# Editing a nanobody against a bacterial AraC/XylS-type protein

The surface this nanobody covers is a patch of helices and loops, with hydrophobic side chains among polar and charged ones. It belongs to a bacterial protein containing an AraC/XylS-type helix-turn-helix domain.

Target sequence: MDGIAIGTDVVGEGKGAGRHPDSKLDGQAPTPTSGLPQARLQRVTQHIQSNLHRGLPLAELSAVVNMSPYHFARLFKRSTSVPPHRFVVRQRIDAAATLLTDPEWSIQAIAKAVGFRRASHFTNTFRRITGATPSVYRNRRRGK

Starting nanobody: EVQLVESGGGLVQAGGSLRLSCVASGIDISDTGLAWYRQPPGNERDWVATIVNYLKILADSVKGRFTVSRDNAKNTLYLQMNSLEPEDTATYYCWDIDRRIWGQGTLVTVSS

Folding the sequences together gives this model.
Amino acid sequence: MDGIAIGTDVVGEGKGAGRHPDSKLDGQAPTPTSGLPQARLQRVTQHIQSNLHRGLPLAELSAVVNMSPYHFARLFKRSTSVPPHRFVVRQRIDAAATLLTDPEWSIQAIAKAVGFRRASHFTNTFRRITGATPSVYRNRRRGK
Amino acid sequence: EVQLVESGGGLVQAGGSLRLSCVASGIDISDTGLAWYRQPPGNERDWVATIVNYLKILADSVKGRFTVSRDNAKNTLYLQMNSLEPEDTATYYCWDIDRRIWGQGTLVTVSS
């Protein structure tokens, strides 16, 4: 799983979530140097990818793998090289990039399908991450 | 040598169910977006469903009756069609969004 650097402005994401150090829950989870165990990593990344259309707060993601939010965020970043909120935004933009190649999909419909409430936030985030607006990106793909 | 091959079409009574399969060869479907389209006789192709990774999107006309899925190990895209209506009669095509490749189609006929 490759690390992805992604901006923080997305639908349903809270500020500063998951940074409290005393939320540690350590029963079964190993914390050596390896990050999340493979099965837990797969479970939470699949959960993210299946639910891009709606908010994915840190507490929900950590509950998928039975960890406190703070502990989860640290191990997730170790496994993926990015914090959970950046991973979610990148997954949304990657899905949007694929949808942009299908002419049936308006930019507004794509934004909604991948979890942006406002098309302007989608456009700005997409441009920041990909280097082009959704409209420009789509036109470059059609001209190929 | 890159091919998408649909199967599972046929004649079914209204209210019935079918599962369509689209087997890919020469490509790995795990890294691409996939879609189902249908073309009713004498009409244009209509979008039915899209899957990108685990994000699944259905057309309003089939929402609640159809589901889309894929099995990356079998390199296969599926469309489960339940509560079929005569208006679902069409040739169904799978579509690789990124490579812009169509399958050959499989005919579904729903009798009333």
């Amino acid at each position: 799983m490759d690390g992805i650097a992604i901006g923080t402005d997305v639908v349903g994401e809270g500020k500063g979530a998951g940074r409290h150090p005393d939320s540690k829950l350590d029963g079964q989870a190993p914390t050596p140097t390896s990050g999340l165990p493979q099965a837990r990593l797969q479970r939470v990344t699949q959960h993210i990818q299946s639910n891009l259309h709606r908010g994915l707060p840190l507490a929900e993601l950590s509950a998928v793998v039975n960890m406190s939010p703070y502990h989860f965020a640290r191990l997730f970043k170790r496994s993926t090289s990015v914090p959970p909120h950046r991973f979610v935004v990148r997954q949304r933009i990657d899905a949007a990039a694929t949808l942009l190649t299908d002419p049936e999909w308006s930019i507004q419909a794509i934004a909604k399908a991948v979890g942006f409430r406002r098309a302007s936030h989608f456009t700005n985030t997409f441009r920041r991450i990909t280097g082009a607006t959704p409209s420009v990106y789509r036109n470059r793909r059609r001209g190929k | 040598e890159v091919q998408l091959v649909e199967s599972g079409g046929g004649l079914v009574q209204a209210g019935g169910s079918l599962r369509l399969s689209c087997v890919a060869s020469g490509i790995d479907i795990s890294d691409t977006g996939l879609a189902w389209y249908r073309q009713p006789p004498g009409n244009e192709r209509d979008w039915v469903a899209t899957i990108v990774n685990y994000l699944k999107i259905l057309a309003d006309s089939v929402k609640g009756r159809f589901t889309v899925s894929r099995d990356n190990a079998k390199n296969t895209l599926y469309l489960q069609m339940n509560s079929l209506e005569p208006e679902d009669t069409a040739t169904y095509y799978c579509w690789d969004i990124d490579r812009r490749i169509w399958g050959q189609g499989t005919l579904v006929t729903v009798s009333s």

Numbering runs sequentially along each chain, without an antibody scheme. Every structure and outcome here is predicted, and none is measured.

At the start, the binder's CDR2 loop sets V52 against target A95, T98 and L99, Y54 against Q46, Q49 and S50, and I57 against L99 and W105. Its CDR3 loop reaches target T98, T101 and R141, while framework residues Y37 and W47 cover target D102, E104 and W105. Each step edits the best design so far, called the parent.

## Step 1

Problem: What follows from R100Y in the binder's CDR3?

Solution: The variant comes out far behind in the prediction. Binder R100 hydrogen-bonds to the backbone of target R141, despite their like charges. With tyrosine, no reliable binding pose emerges, perhaps because a rigid ring fits poorly where a flexible chain lay. The parent stays.

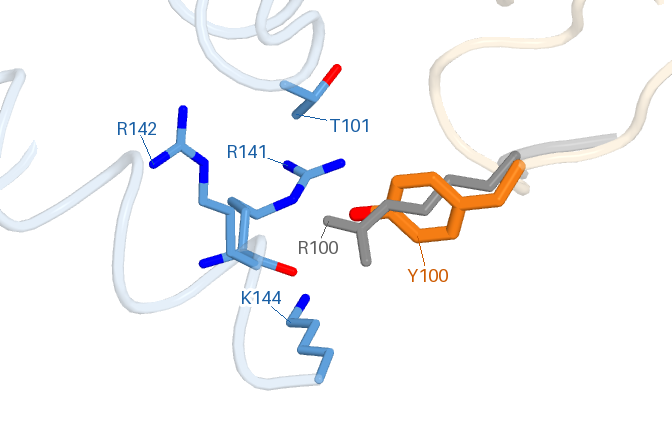
R100Y is laid onto the parent's pose, with the old side chain gray, the new one orange, and target T101, R141, R142 and K144 blue. Dashes in these pictures mark polar contacts in a single prediction; a bond that most other predictions lack is treated as absent in the text.

## Step 2

Problem: How does I97L, also in CDR3, compare?

Solution: It comes out ahead in the prediction and becomes the parent. Isoleucine rests against target T98 and T101, whereas leucine meets T98, L99 and D102 and hydrogen-bonds to T101 through its backbone. Binder L55 also gains a backbone-to-backbone hydrogen bond with target Q49. Moving the side chain's branch outward may let the loop settle more snugly.

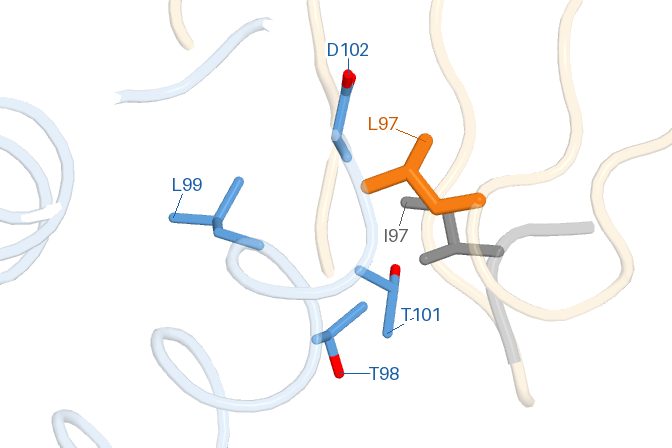
I97L is shown with target T98, L99, T101 and D102.

## Step 3

Problem: Does a smaller aromatic in CDR3, W95F, matter?

Solution: The prediction puts it about level, and the edit is not kept. Tryptophan only grazes target D102, and phenylalanine makes no consistent contact, so the larger ring seems to add little.

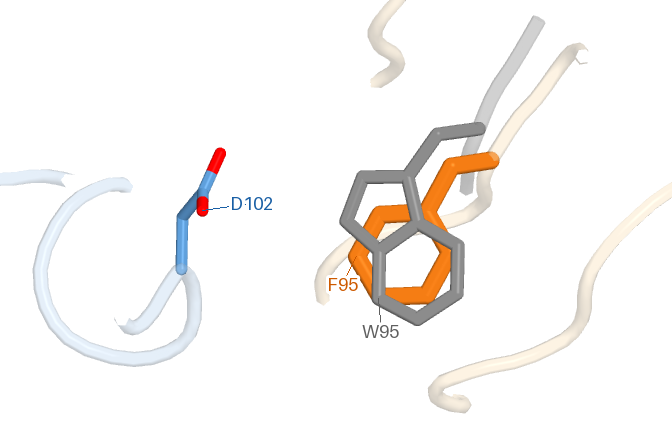
W95F appears beside target D102.

## Step 4

Problem: What happens when L55Y in CDR2 joins W95Y and L97S in CDR3?

Solution: Together they come out far behind in the prediction and are dropped. In the parent, L55 bonds to the backbone of target Q49, W95 brushes D102, and L97 lies against T98, L99 and D102. The variant cannot be placed with confidence. Serine would remove much of that hydrophobic packing, but either tyrosine could also be responsible.

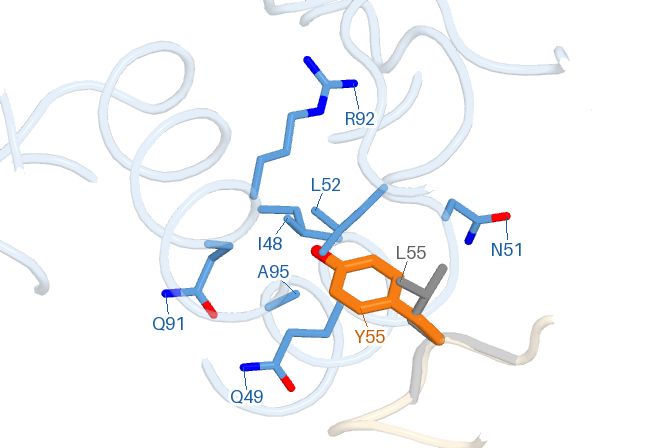
L55Y is overlaid on the parent's pose near target Q49, L52, Q91 and A95.

## Step 5

Problem: Where does Y54L in CDR2 leave the design?

Solution: It comes out ahead in the prediction, so L54 is carried forward. Both side chains lie against target Q46, Q49 and S50, so the contacts alone do not explain the gain. Leucine may simply match this helix face better.

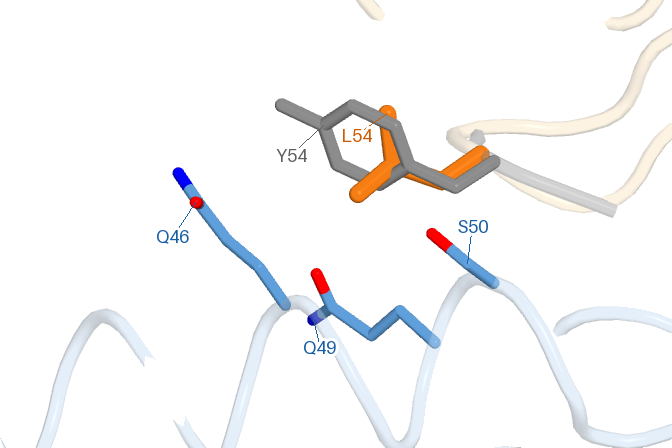
Y54L faces target Q46, Q49 and S50.

## Step 6

Problem: How do L55S in CDR2 and W95R and D98G in CDR3 fare together?

Solution: This set lands far behind in the prediction, leaving the parent in place. Before the edits, binder L55 skims a partly hydrophobic patch including target L52, A95 and V114, W95 brushes D102 and P103, and D98 forms a salt bridge with R141. Afterward there is no dependable pose. Hydrophobicity, charge and flexibility all change at once, so the cause cannot be isolated.

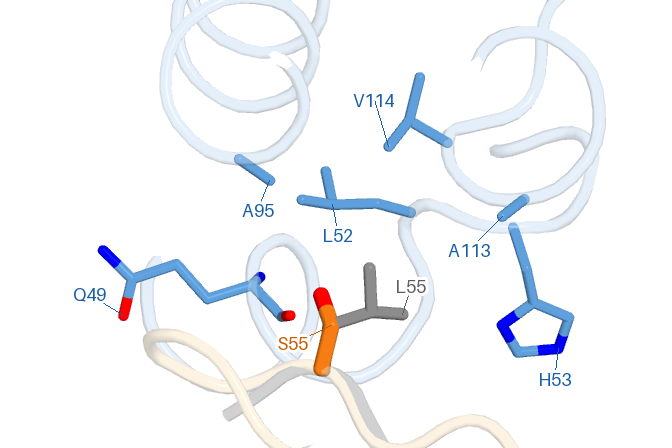
L55S is laid onto the parent's pose among target Q49, L52, H53, A95, A113 and V114.

## Step 7

Problem: What does G33F do in CDR1?

Solution: It comes out far behind in the prediction and is discarded. Glycine sits just within reach of target T98, and the phenylalanine variant finds no convincing placement. There is probably too little room for a ring.

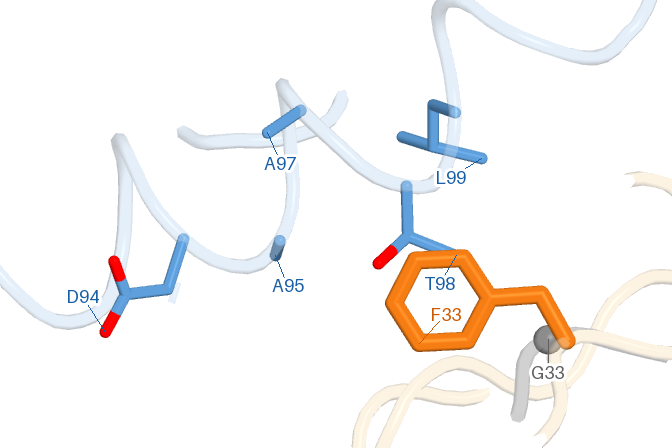
G33F is superimposed on the parent's pose beside target D94, A95, T98 and L99.

## Step 8

Problem: How does R100Y in CDR3 fare with L54 and L97 now in the binder?

Solution: Again the prediction puts it far behind, and arginine stays. Binder R100 now rests against target R142, another positive residue, while the tyrosine variant has no trustworthy pose. Removing a like charge is evidently not sufficient.

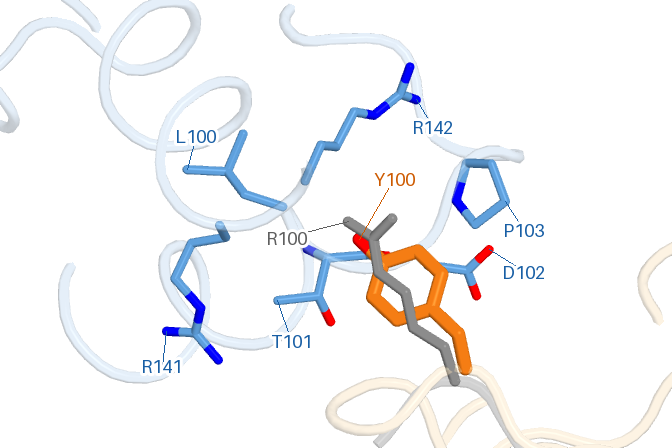
R100Y is set onto the parent's pose near target T101, D102, R141 and R142.

## Step 9

Problem: What comes of L54F and I57G in CDR2, combined with D98F in CDR3?

Solution: The combination falls far behind in the prediction and is not kept. The parent's L54 covers target Q46, Q49 and S50, its I57 meets L99 and W105, and its D98 pairs with R141. The variant's placement is uncertain. Glycine would strip away a hydrophobic contact, though the new rings may contribute too.

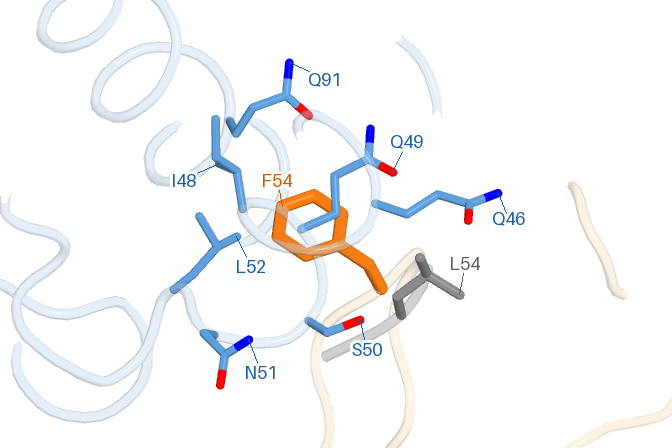
L54F is overlaid on the parent's pose near target Q46, Q49, S50 and Q91.

## Step 10

Problem: What is the effect of D98Q in CDR3?

Solution: Glutamine comes out ahead in the prediction and joins the parent. The salt bridge to target R141 gives way to light contact with T98, T101 and R141, which does not obviously explain a gain. One possibility is that the ion pair never repaid the cost of drawing aspartate away from water.

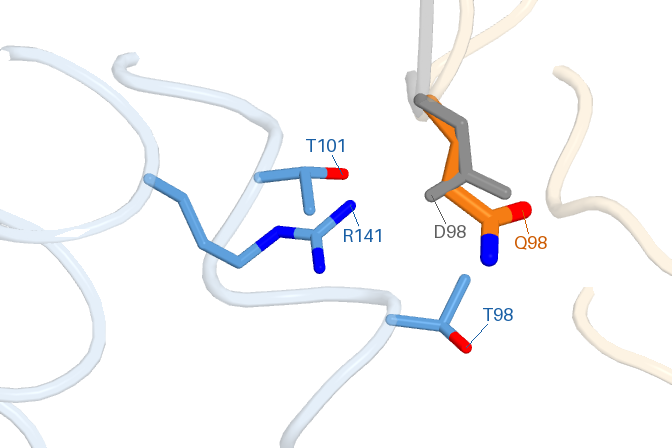
D98Q is drawn with target T98, T101 and R141.

## Step 11

Problem: How does CDR2 respond to L54T?

Solution: The design comes out far behind in the prediction, so leucine remains. Its packing against target Q46, Q49 and S50 is replaced by an unresolved pose. Although those residues are polar, short, beta-branched threonine may cover their carbon atoms less well.

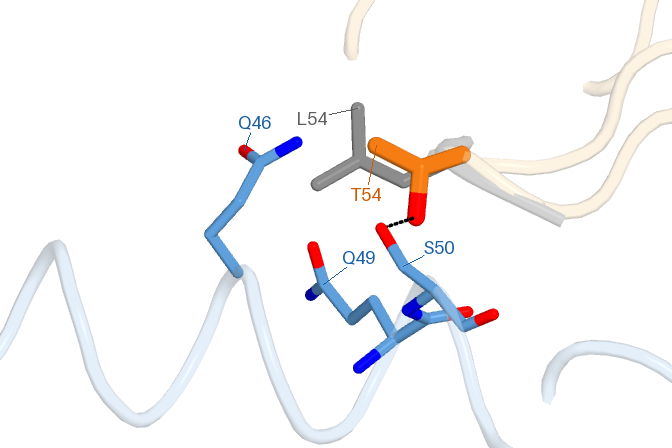
L54T appears with target Q46, Q49 and S50.

## Step 12

Problem: What about N53L, L54I and I57V, all in CDR2?

Solution: They come out far behind in the prediction, and none is retained. Binder N53 hydrogen-bonds to target Q49, L54 lies on the same helix, and I57 meets L99 and W105. The variant has no reliable pose. Leucine cannot supply asparagine's side-chain hydrogen bond, and the other edits alter shape and reach, but their effects are not separated.

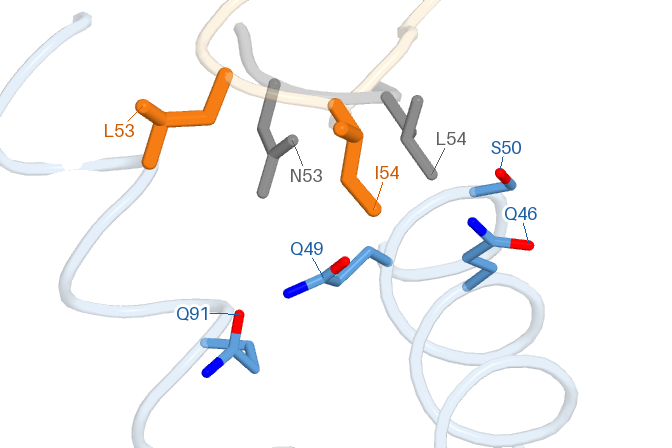
L54I and N53L are shown with target Q46, Q49, S50 and Q91.

## Step 13

Problem: Where does R100T in CDR3 stand?

Solution: It comes out behind in the prediction, and the parent is unchanged. Threonine removes the positive charge near target R142 but makes no lasting contact of its own. It may be too short to reach.

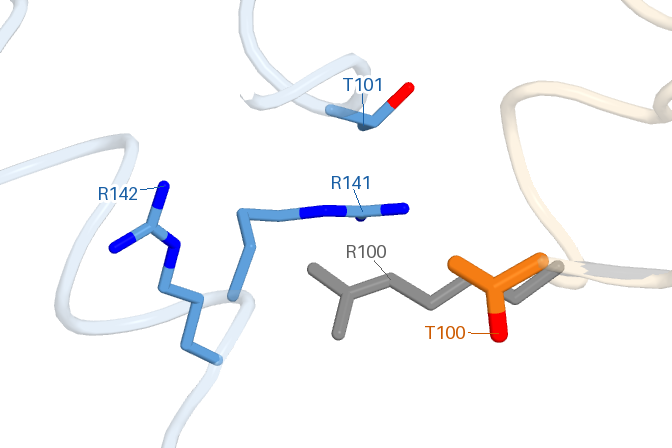
R100T is drawn near target T101, R141 and R142.

## Step 14

Problem: What results from I57L in CDR2 with W95F and R100Q in CDR3?

Solution: The trio comes out ahead in the prediction and forms the new parent. Binder L57 keeps the contacts with target L99 and W105 and adds A113. F95 grazes target D102, as tryptophan did. Q100 exchanges the like-charge encounter with target R142 for a hydrogen bond to the T101 backbone. Since W95F alone was level earlier, the other edits are likelier contributors, though neither is tested alone.

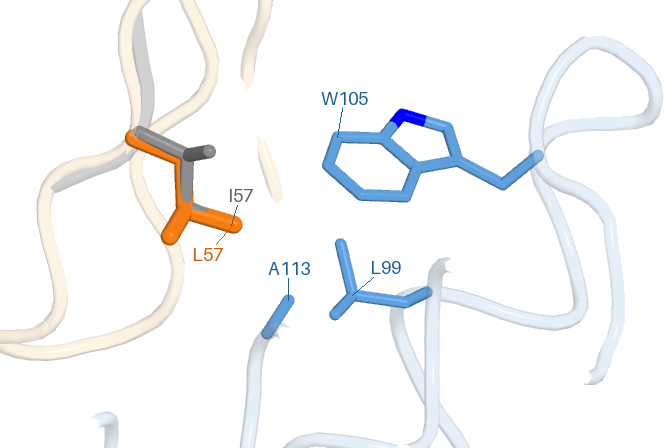
I57L sits beside target L99, W105 and A113.

## Step 15

Problem: What does L55A change in CDR2?

Solution: The variant ends up far behind in the prediction and is set aside. Leucine only lightly touches target Q49, S50, L52, H53, A95, A113 and V114, yet with alanine the binder has no assured placement. Those light contacts may add up, or leucine may support the loop's shape.

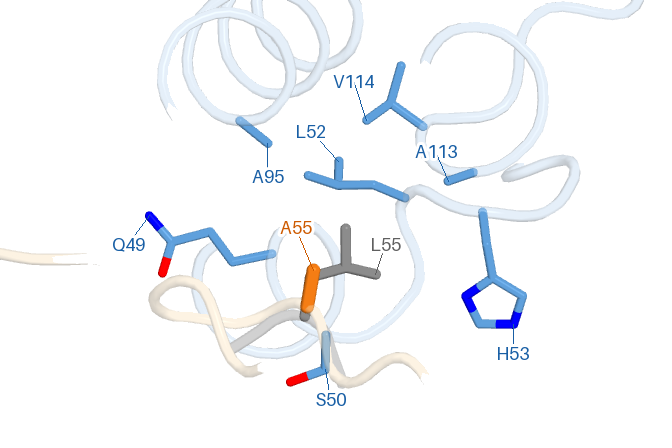
L55A is laid onto the parent's pose among target Q49, L52, A95, A113 and V114.

## Step 16

Problem: And what of L55W at the same position?

Solution: Tryptophan also comes out far behind in the prediction, so L55 stays. Where leucine skimmed, the ring presses against target L52, A95, L99, A113 and V114. However, binder V52 loses its packing with target A95 and L99, and binder L57 loses L99. The bulky ring appears to displace its neighbours.

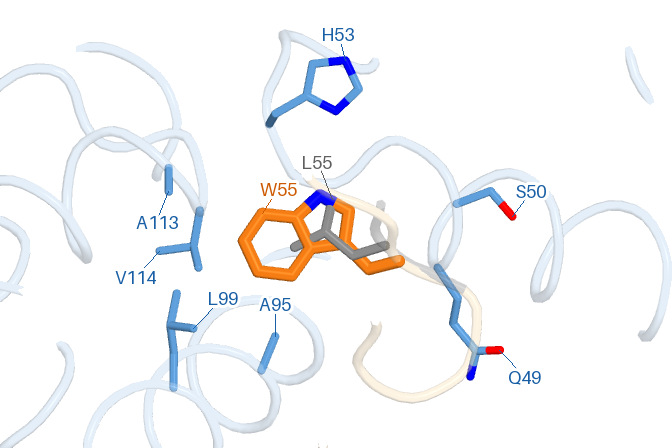
L55W is shown with target Q49, H53, A95, L99, A113 and V114.

## Step 17

Problem: How does V52P in CDR2 turn out?

Solution: In the prediction it comes out far behind, and valine is retained. Proline keeps valine's contacts with target T98 and L99 but loses A95. Binder T50 gains packing with target L99, and binder L55 a backbone bond with Q49, suggesting a shifted loop whose new contacts do not compensate.

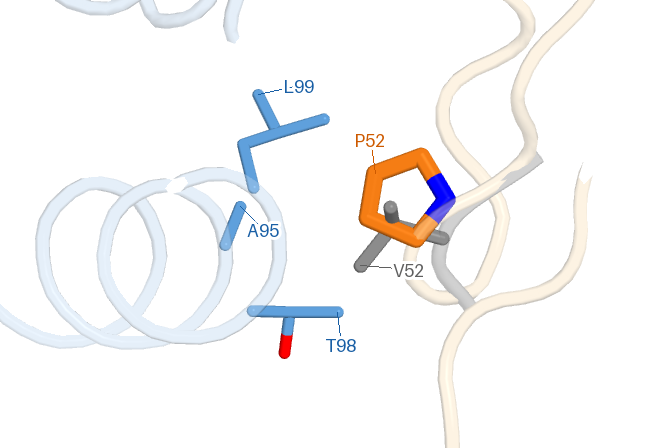
V52P faces target A95, T98 and L99.

## Step 18

Problem: What do L55I and L57N in CDR2 do alongside F95L in CDR3?

Solution: They come out far behind in the prediction, and the parent stands. Its L55 skims the patch around target A95, its L57 lies against L99, W105 and A113, and its F95 brushes D102. No clear pose survives the edits. Polar asparagine at a hydrophobic site is a plausible cause, but it is not isolated.

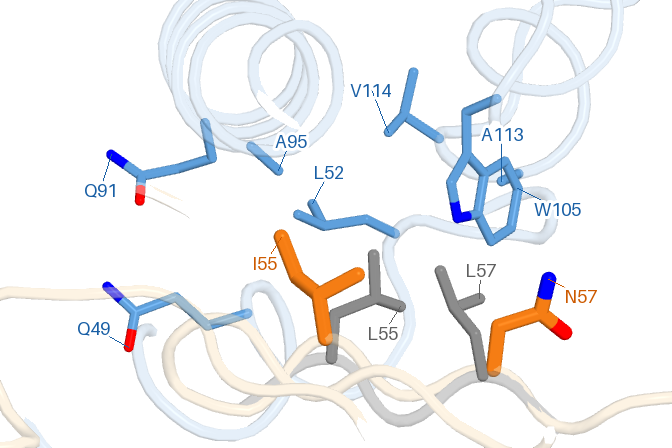
L55I and L57N are overlaid on the parent's pose near target L52, A95, W105, A113 and V114.

## The resulting design

The best design is the one from step 14, carrying Y54L, I57L, W95F, I97L, D98Q and R100Q. It comes out far ahead of the start in the prediction, with a confidently modelled interface.

Final nanobody: EVQLVESGGGLVQAGGSLRLSCVASGIDISDTGLAWYRQPPGNERDWVATIVNLLKLLADSVKGRFTVSRDNAKNTLYLQMNSLEPEDTATYYCFDLQRQIWGQGTLVTVSS

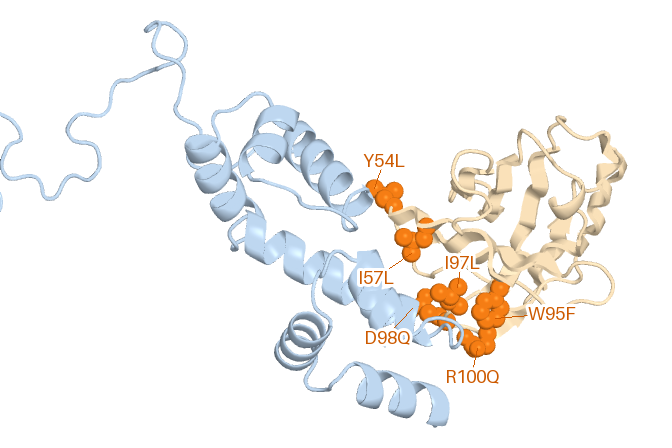
The whole complex shows the target in pale blue and the binder in pale orange, with side chains that differ from the start as orange spheres.

## What this target wants

The predictions favor medium-sized aliphatic side chains around target T98 and L99, supplied by binder V52, L57 and L97. They also favor leucine at binder position 54, against target Q46, Q49 and S50, and at 55, where both alanine and tryptophan fare badly. Framework Y37 hydrogen-bonds to target D102 and W47 rests on target W105, though neither is varied.

Near target R141 and R142, the favored design uses neutral, flexible glutamines at binder positions 98 and 100, the latter bonding to the backbone of target T101. The predictions argue against a bulky ring at binder position 33, proline at 52, threonine at 54, and tyrosine or threonine at 100. Overall, they reward modest changes of shape that preserve the packing around target L99.